A nanobody against a GntR family transcriptional regulator

The surface that this nanobody covers lies in the N-terminal part of a GntR family transcriptional regulator from Bacillota. It is built from helices and neighboring loops, and it mixes nonpolar side chains with polar groups and exposed backbone. All structures here are models, and every effect on binding is a prediction made by evaluating the modelled interface, not a measurement.

The target sequence is: MFQVDIRSRIPIYEQMYENIRRLILEGHIKEDEQLPSIRELASLLTVNPNTILKAFKQLEQDGYIYALQGRGNFAKKLDVVYRNQEIEGVKKKLKETILEAKLLNIPIETLMDLLKDAYKRGGNQ

The starting nanobody is: DVQLVESGGGLVQPGGSLRLSCAASESIGKLELMAWYRQGPGEQRELVAVIASKYFINYADSVKGRFTISRDNAKNMVYLLMSNLRPEDTAVYYCNRKGKEPWGQGTQVTVSS

This is the structural model for those sequences.
């Protein structure tokens, strides 16, 4: 579910960017599926259209969506190389966090339980 | 002009459920924002839920978690599934494109013991 929290310390455009990115990566928004227009999203969320534009520009720059002039914005399937680079970035961050957990003597069973719990909730819904 | 006809209202006990329907006279497709509003006795009309598409939905805080808006563009229909109804949900419910006129007659929902 797409959600934005106006009370969050995270800027609205970053929340929009991450939510749309996640929907695309998880396969909820399909390749070539049309996204709501900038005006429609601004109206849906009652936010300034420039906030939506900023998020869309970043999504396009990062290869998650593409624009067709006069037709709108559409979800793009990430090419395999880009997707692998994103996966490797996540693995690196996780490894760094695991090393910190080891310094704190967090048992491996605790980390495994956290991982299982995170995946058990239907893939981060 | 798009004509919108609301239906599905009625009398229900607290905790009950109703499904409201909104039939459009012509296509509502292509991600146009559709909304449900309500107006209680002596109150201003208020926005209840807005839908652009399956994953792009916004709810009023008072109904979040209890109401579900959906749309079927092939049938030109918008729905509002209302669950765990409360007396304060008593109102005339209207369907419209967000921010547009005119309003239909609405459908009455009454939640009473």
């Amino acid at each position: 579910m797409f959600q934005v929290d106006i009370r969050s310390r995270i800027p609205i455009y970053e929340q929009m960017y991450e939510n749309i990115r996640r929907l695309i990566l998880e396969g909820h928004i399909k390749e070539d599926e049309q996204l709501p227009s900038i005006r429609e999203l601004a109206s849906l969320l009652t936010v300034n259209p420039n906030t939506i534009l900023k998020a869309f520009k970043q999504l396009e720059q990062d290869g998650y969506i593409y624009a067709l002039q006069g037709r709108g914005n559409f979800a793009k399937k990430l090419d395999v190389v880009y997707r692998n680079q994103e996966i490797e970035g996540v693995k690196k961050k996780l490894k760094e966090t695991i090393l910190e957990a080891k310094l704190l003597n967090i048992p491996i069973e605790t980390l495994m339980d956290l991982l299982k719990d995170a995946y058990k909730r239907g893939g981060n819904q | 002009d798009v004509q919108l006809v609301e239906s599905g209202g009625g009398l229900v006990q607290p905790g009950g459920s109703l499904r409201l329907s909104c039939a459009a006279s012509e296509s509502i497709g292509k991600l146009e924002l559709m909304a449900w509003y309500r107006q209680g006795p002596g109150e201003q009309r208020e926005l209840v839920a807005v839908i652009a598409s399956k994953y792009f939905i916004n709810y009023a805080d008072s109904v979040k978690g209890r109401f579900t808006i959906s749309r079927d563009n092939a049938k030109n229909m918008v729905y509002l599934l209302m669950s765990n109804l409360r007396p304060e949900d008593t109102a005339v419910y209207y369907c419209n494109r967000k921010g547009k006129e005119p309003w239909g007659q609405g459908t009455q929902v009454t939640v009473s013991s």

Residues are numbered sequentially along each chain, not by an antibody scheme. Every mutation is in the binder, and each variant is made from and compared with the running best, initially the starting design.

Y55G, in CDR2, is strongly disfavored by the calculation. Tyr55 rests against target Leu23 and His28, hydrogen bonds to His28, and pairs its backbone with that of target Phe2. The glycine variant has no reliable modelled pose, perhaps because it both removes the packing and loosens the loop.

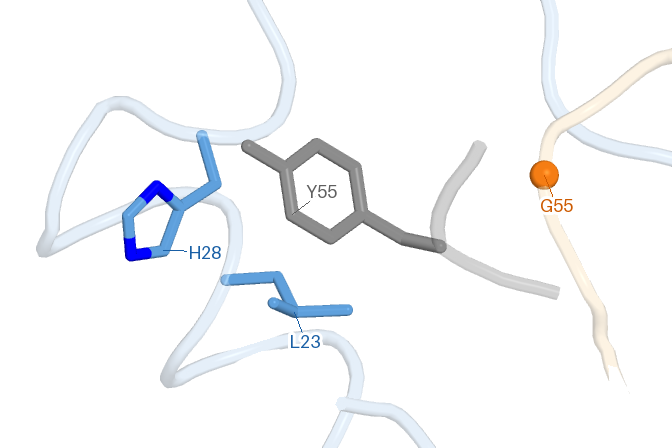
Y55G laid onto the earlier pose near target Leu23 and His28, with the old side chain in gray, the new in orange and target residues in blue. In every panel, a dashed line is a polar contact in that particular model; some don't hold up in repeat predictions, and the text doesn't count them.

The calculation also weighs heavily against N58D in CDR2. Asn58 packs against target Leu44 and hydrogen bonds to its backbone, whereas the aspartate variant cannot be placed with confidence. Aspartate has nearly the same shape, but it lacks the amide that can donate to a backbone carbonyl, and it brings a charge next to a leucine.

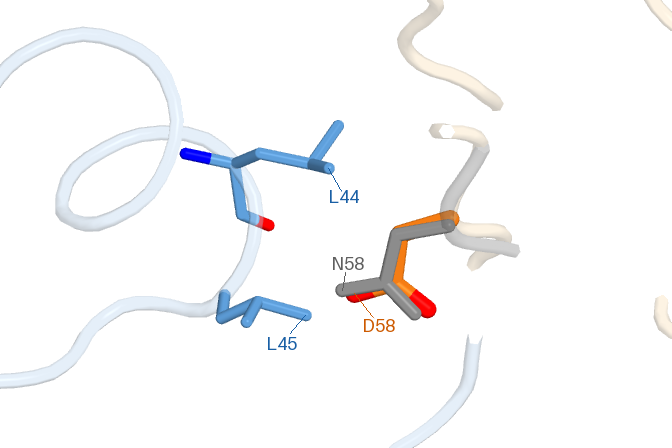
N58D with target Leu44 and Leu45.

L33Y in CDR1, together with K98L in CDR3, is sharply disfavored. Leu33 lies across target Glu40, Ser43 and Leu44, while Lys98 hydrogen bonds to Ser43 and its backbone. No convincing complex emerges. The tyrosine may crowd the target helix, and leucine cannot replace lysine's hydrogen bonds, but the two effects cannot be separated.

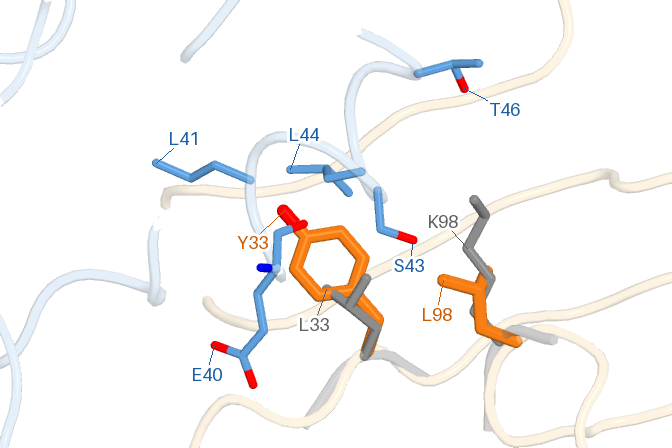
L33Y and K98L laid onto the earlier pose near target Glu40, Ser43 and Leu44.

F56V, in CDR2, is disfavored by a wide margin. Phe56 sits among target Phe2, Ile20, Ile29, Leu35, Pro36 and Leu41, a hydrophobic pocket assembled from distant parts of the sequence. With valine the pose becomes uncertain, probably because a short, branched side chain leaves much of that pocket empty.

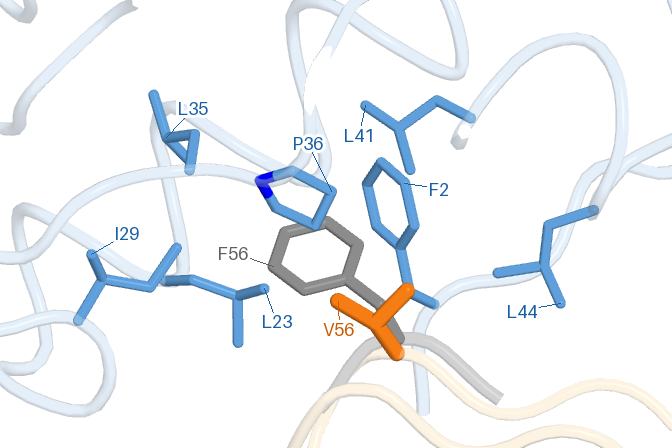
F56V with target Phe2, Ile29, Leu35, Pro36 and Leu41.

The CDR2 pair Y55I and I57T is favored by the calculation and becomes the running best. Ile55 gives up the tyrosine's hydrogen bonds and its contact with target Leu23, and packs instead against target Met1, His28 and Ile29. Thr57, like the isoleucine before it, only grazes target Phe2 and Leu44. Nonpolar packing at 55 may make up for the lost bonds, though either mutation could be responsible for the gain.

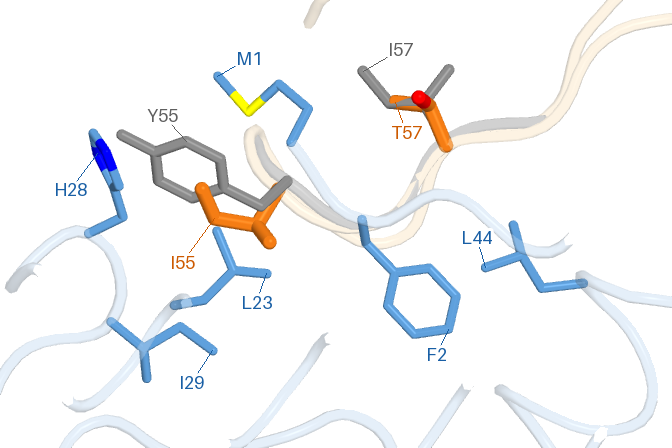
Y55I and I57T with target Met1, Phe2, His28, Ile29 and Leu44.

With A52W in CDR2, the calculation turns strongly against the design. The methyl group of Ala52 fits against target Pro36, and the tryptophan variant finds no dependable pose. There is probably too little room here for an indole ring.

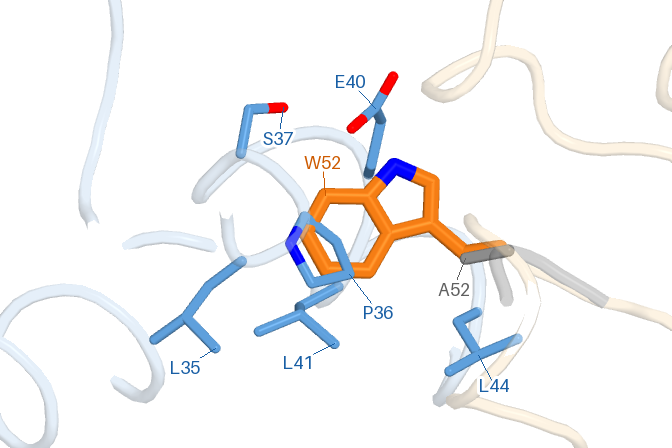
A52W laid onto the earlier pose near target Leu35, Pro36 and Glu40.

L31T in CDR1, combined with K54F in CDR2, is disfavored. Leu31 covers target Gln34, Leu35 and Pro36, and the smaller threonine keeps only Pro36 while adding a hydrogen bond to target Glu40. Lys54 leans on target Met1, but Phe54 makes no lasting contact. The new bond apparently does not repay the packing lost across the two sites.

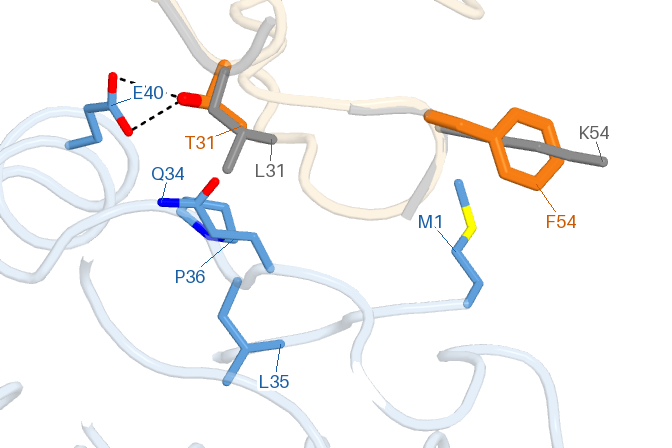
L31T and K54F with target Met1, Gln34, Leu35, Pro36 and Glu40.

T57P is heavily disfavored. Thr57 has only glancing contact with target Phe2 and Leu44, so lost contacts hardly explain why the variant lacks a credible pose. Proline restricts the backbone and removes its amide hydrogen, which could displace the binder's adjoining Phe56 and Asn58.

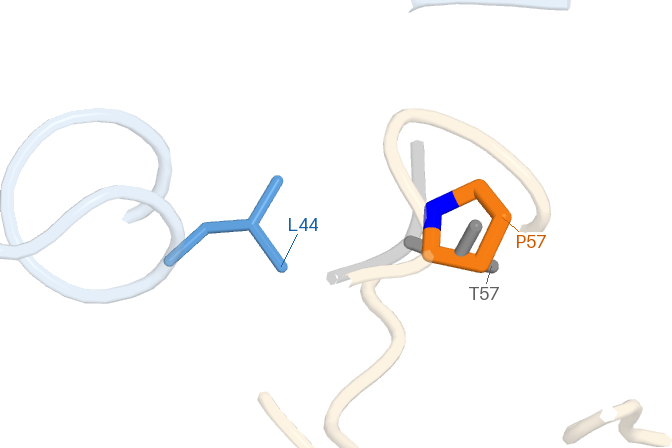
T57P laid onto the earlier pose near target Leu44.

Pairing L33A with the reversion I55Y gives a strongly disfavored variant. Alanine has little of the reach that lets Leu33 cover target Glu40, Ser43 and Leu44, and tyrosine replaces the isoleucine lying against target Met1, His28 and Ile29. The complex is no longer modelled with confidence. Since the starting design accommodates Tyr55, suspicion falls more on the alanine, although it is not tested alone.

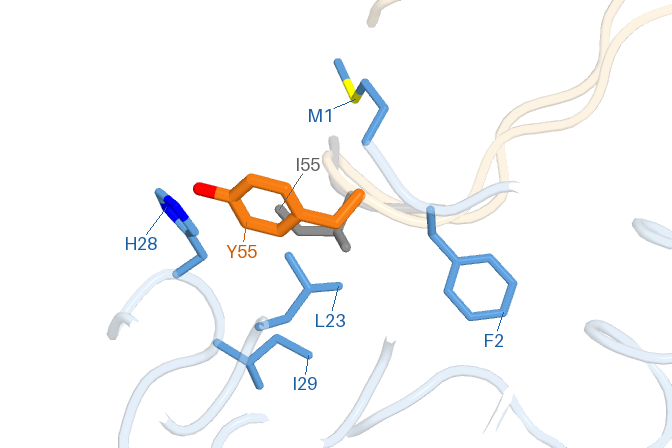
I55Y with target Met1, His28 and Ile29.

A52G with T57S is likewise disfavored by a large margin. Each removes a methyl group, one from against target Pro36 and the other from the fringe near target Phe2 and Leu44. These losses seem small for a variant left without a settled pose, so added flexibility in CDR2 may contribute.

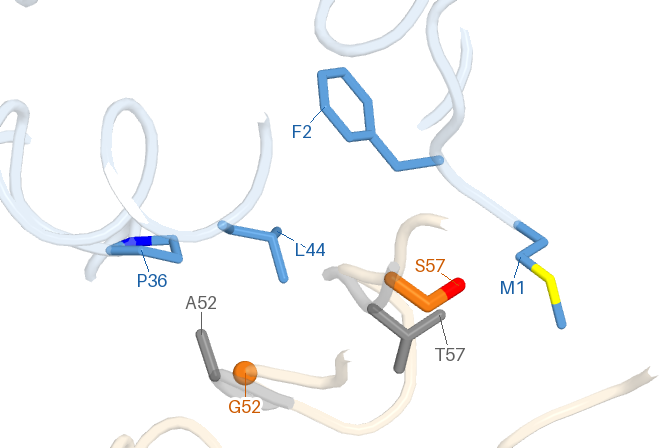
T57S and A52G with target Phe2, Pro36 and Leu44.

The calculation strongly disfavors F56N with N58L. A polar amide replaces the ring in the target's hydrophobic pocket, while a hydrocarbon replaces the amide bonded to the backbone of target Leu44. No reliable pose results, consistent with each site receiving the chemistry suited to the other.

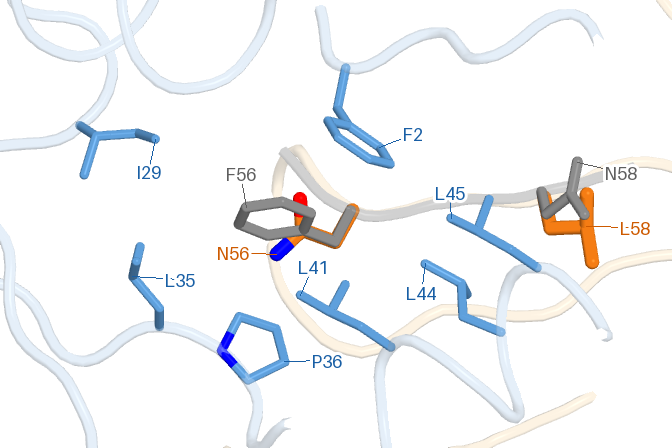
F56N and N58L laid onto the earlier pose near target Phe2, Leu35, Leu41 and Leu44.

L33M with T57S is also sharply disfavored, and its placement on the target is uncertain. Methionine is nonpolar but more flexible than leucine, and may fit less well against target Glu40, Ser43 and Leu44. Ser57 also appears in an earlier strongly disfavored pair, however, so the methionine need not be the cause.

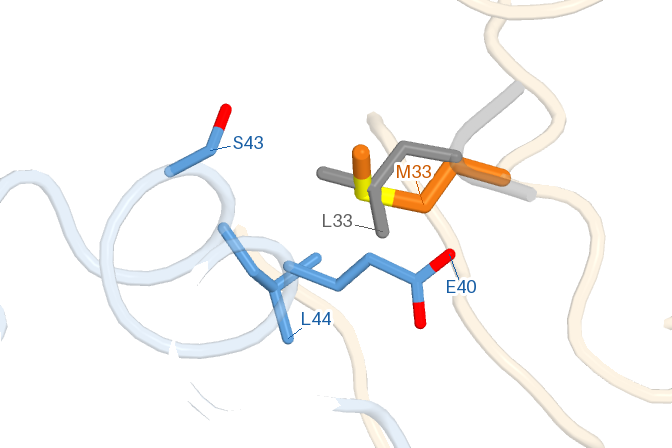
L33M with target Glu40, Ser43 and Leu44.

L31H is favored by the calculation and takes over as the running best, carrying Ile55 and Thr57 along. Histidine keeps the leucine's packing against target Gln34, Leu35 and Pro36, and adds a hydrogen bond to the Gln34 backbone. A flat ring seems to suit this loop, gaining a polar contact without sacrificing coverage as threonine does.

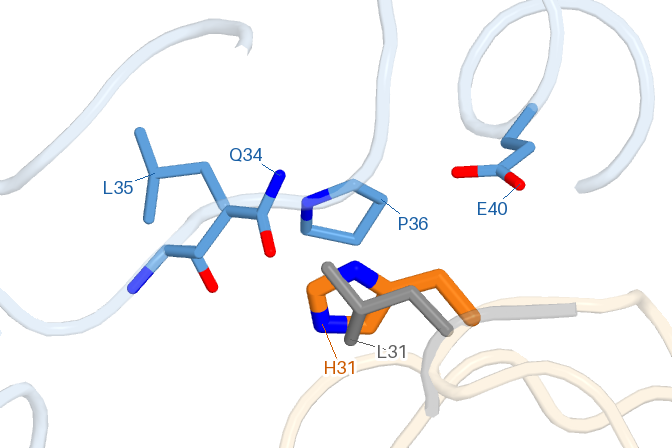
L31H with target Gln34, Leu35 and Pro36.

K30S in CDR1, together with I55Y, is disfavored. Lys30 just brushes target Gln34, and serine makes no persistent contact. Tyr55 recovers its packing on target Leu23 and His28 and its hydrogen bond to His28, but the contact of Ile55 with target Ile29 goes, and binder His31 loses target Leu35. This is compatible with a preference for isoleucine at 55, without isolating it.

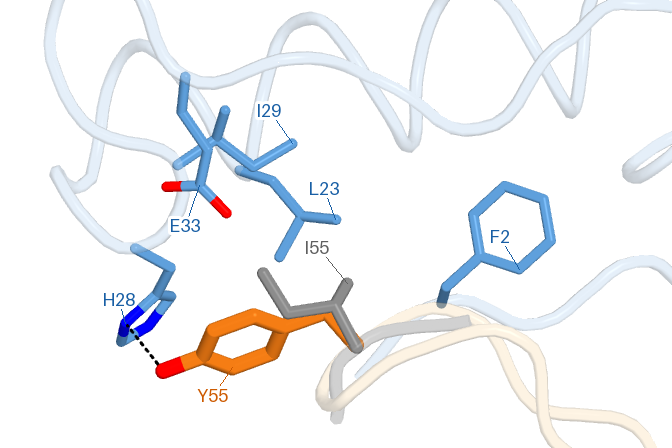
I55Y with target Leu23, His28 and Ile29.

For L33I with N58H, the calculation is strongly unfavorable. Ile33 keeps target Glu40 but loses Ser43 and Leu44. His58 leaves target Leu44, bonding instead to the backbone of target Val4 and packing on Ile6 and Leu45. Binder His31 moves from the target's Gln34 to Pro36 stretch onto Glu40, and framework Asp61 approaches the like charge of target Asp5. The whole nanobody appears to have shifted, and its new contacts seem a poor trade.

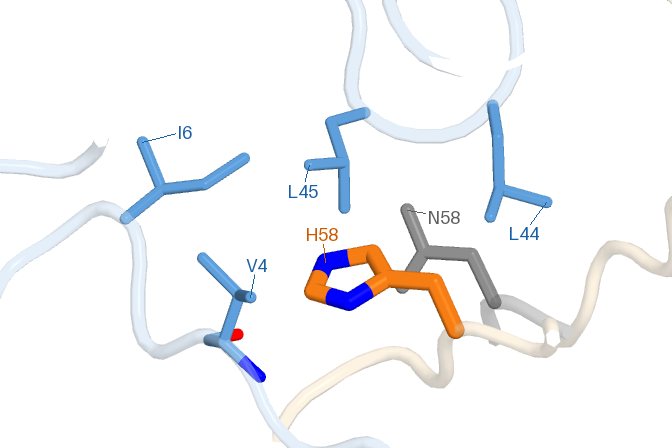
N58H with target Val4, Ile6, Leu44 and Leu45.

K30F with T57Y is disfavored by the calculation. Phe30 merely skims target Gln34, as lysine does, while Tyr57 reaches target Met1. Meanwhile binder Ala52 loses target Pro36, and binder Phe56 loses target Ile20. The added bulk at the rim may alter how CDR2 sits in the pocket.

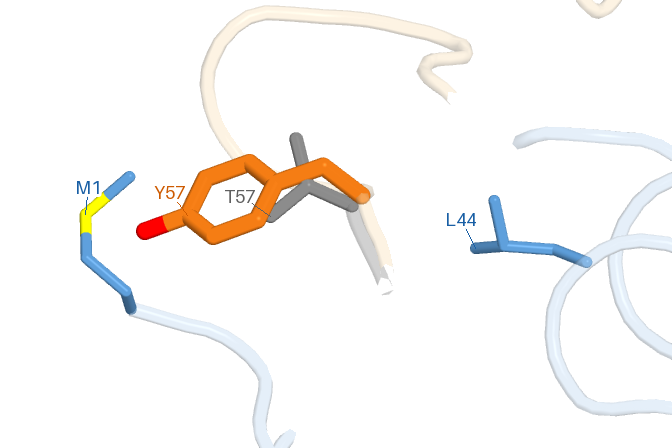
T57Y with target Met1 and Leu44.

F56G is heavily disfavored. Glycine removes the entire side chain from among target Phe2, Ile20, Ile29, Leu35, Pro36 and Leu41, and no trustworthy pose remains. As with valine, an unfilled pocket is the likely reason.

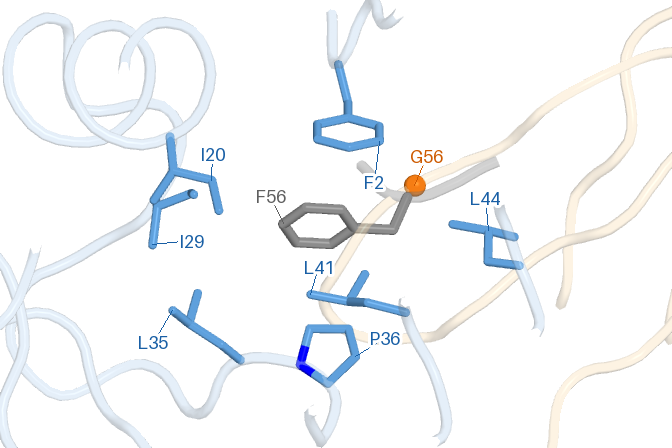
F56G laid onto the earlier pose near target Phe2, Ile20, Ile29, Leu35, Pro36 and Leu41.

H31F, with G99D in CDR3, is favored, and both mutations enter the running best. Phe31 forfeits the hydrogen bond to target Gln34 but packs along Gln34, Leu35 and Pro36 and extends to Glu40. Asp99 lightly touches target Ser43, where glycine has no stable contact, and binder Ala52 loses target Pro36. Broader coverage by the ring is a plausible source of the gain, though the aspartate may contribute.

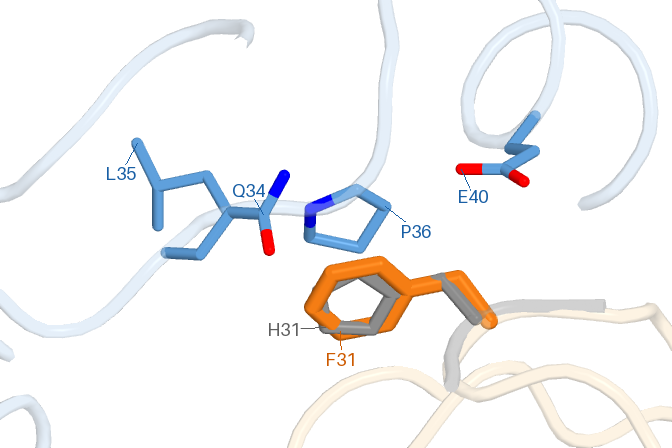
H31F with target Gln34, Leu35, Pro36 and Glu40.

K30R with F56L is strongly disfavored by the calculation. In the running best, Lys30 now hydrogen bonds to target Gln34, and Phe56 packs against target Phe2, Ile20, Leu35, Pro36 and Leu41. The variant has no well-defined pose. Arginine retains the charge and can still donate hydrogen bonds, so the likelier cause is that leucine lacks the ring's breadth, but the pairing leaves this open.

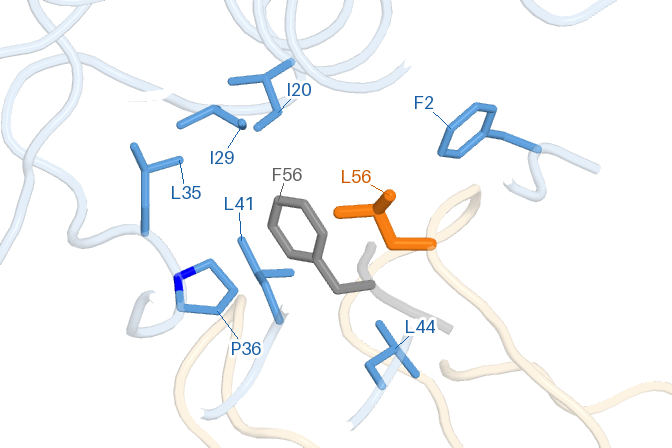
F56L with target Phe2, Ile20, Leu35, Pro36 and Leu41.

The best design overall carries L31F, Y55I, I57T and G99D. The calculation favors it strongly over the start, and its interface is modelled with confidence.

Its sequence is: DVQLVESGGGLVQPGGSLRLSCAASESIGKFELMAWYRQGPGEQRELVAVIASKIFTNYADSVKGRFTISRDNAKNMVYLLMSNLRPEDTAVYYCNRKDKEPWGQGTQVTVSS

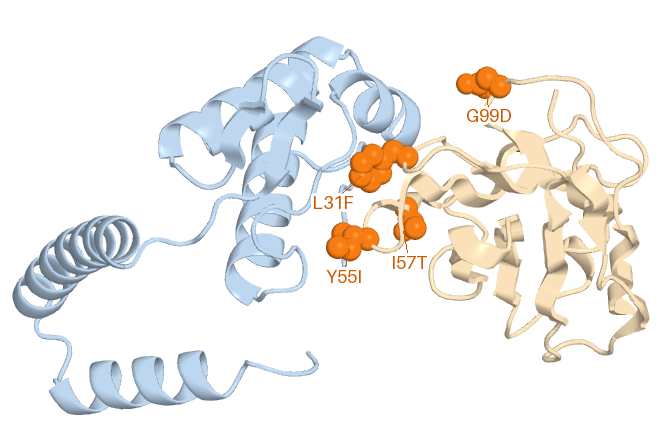
The final complex, with the target in pale blue, the binder in pale orange and side chains that differ from the start as orange spheres.

The predictions favor a binder that fills the target's hydrophobic pocket with Phe56 and covers the loop from Gln34 to Pro36 with a ring at 31, phenylalanine in the best design. They favor nonpolar Ile55 against target Ile29, in company with Thr57. Along the target helix, Leu33 and Val50 pack against Leu44, while Asn58 and Lys98 offer hydrogen bonds to the backbone of Leu44 and Ser43. At the edges, binder Lys30 bonds to target Gln34 and binder Asp61 forms a salt bridge with target Arg7, though neither contribution is isolated.

The predictions argue against a smaller side chain at 56, glycine at 55, a bulky ring at 52, proline at 57 and an acid at 58. Every replacement of Leu33 is also disfavored, although always alongside another mutation. Overall, the calculation favors close nonpolar fit supported by hydrogen bonds to the target's backbone, and a new hydrogen bond is no assurance of gain when packing is lost.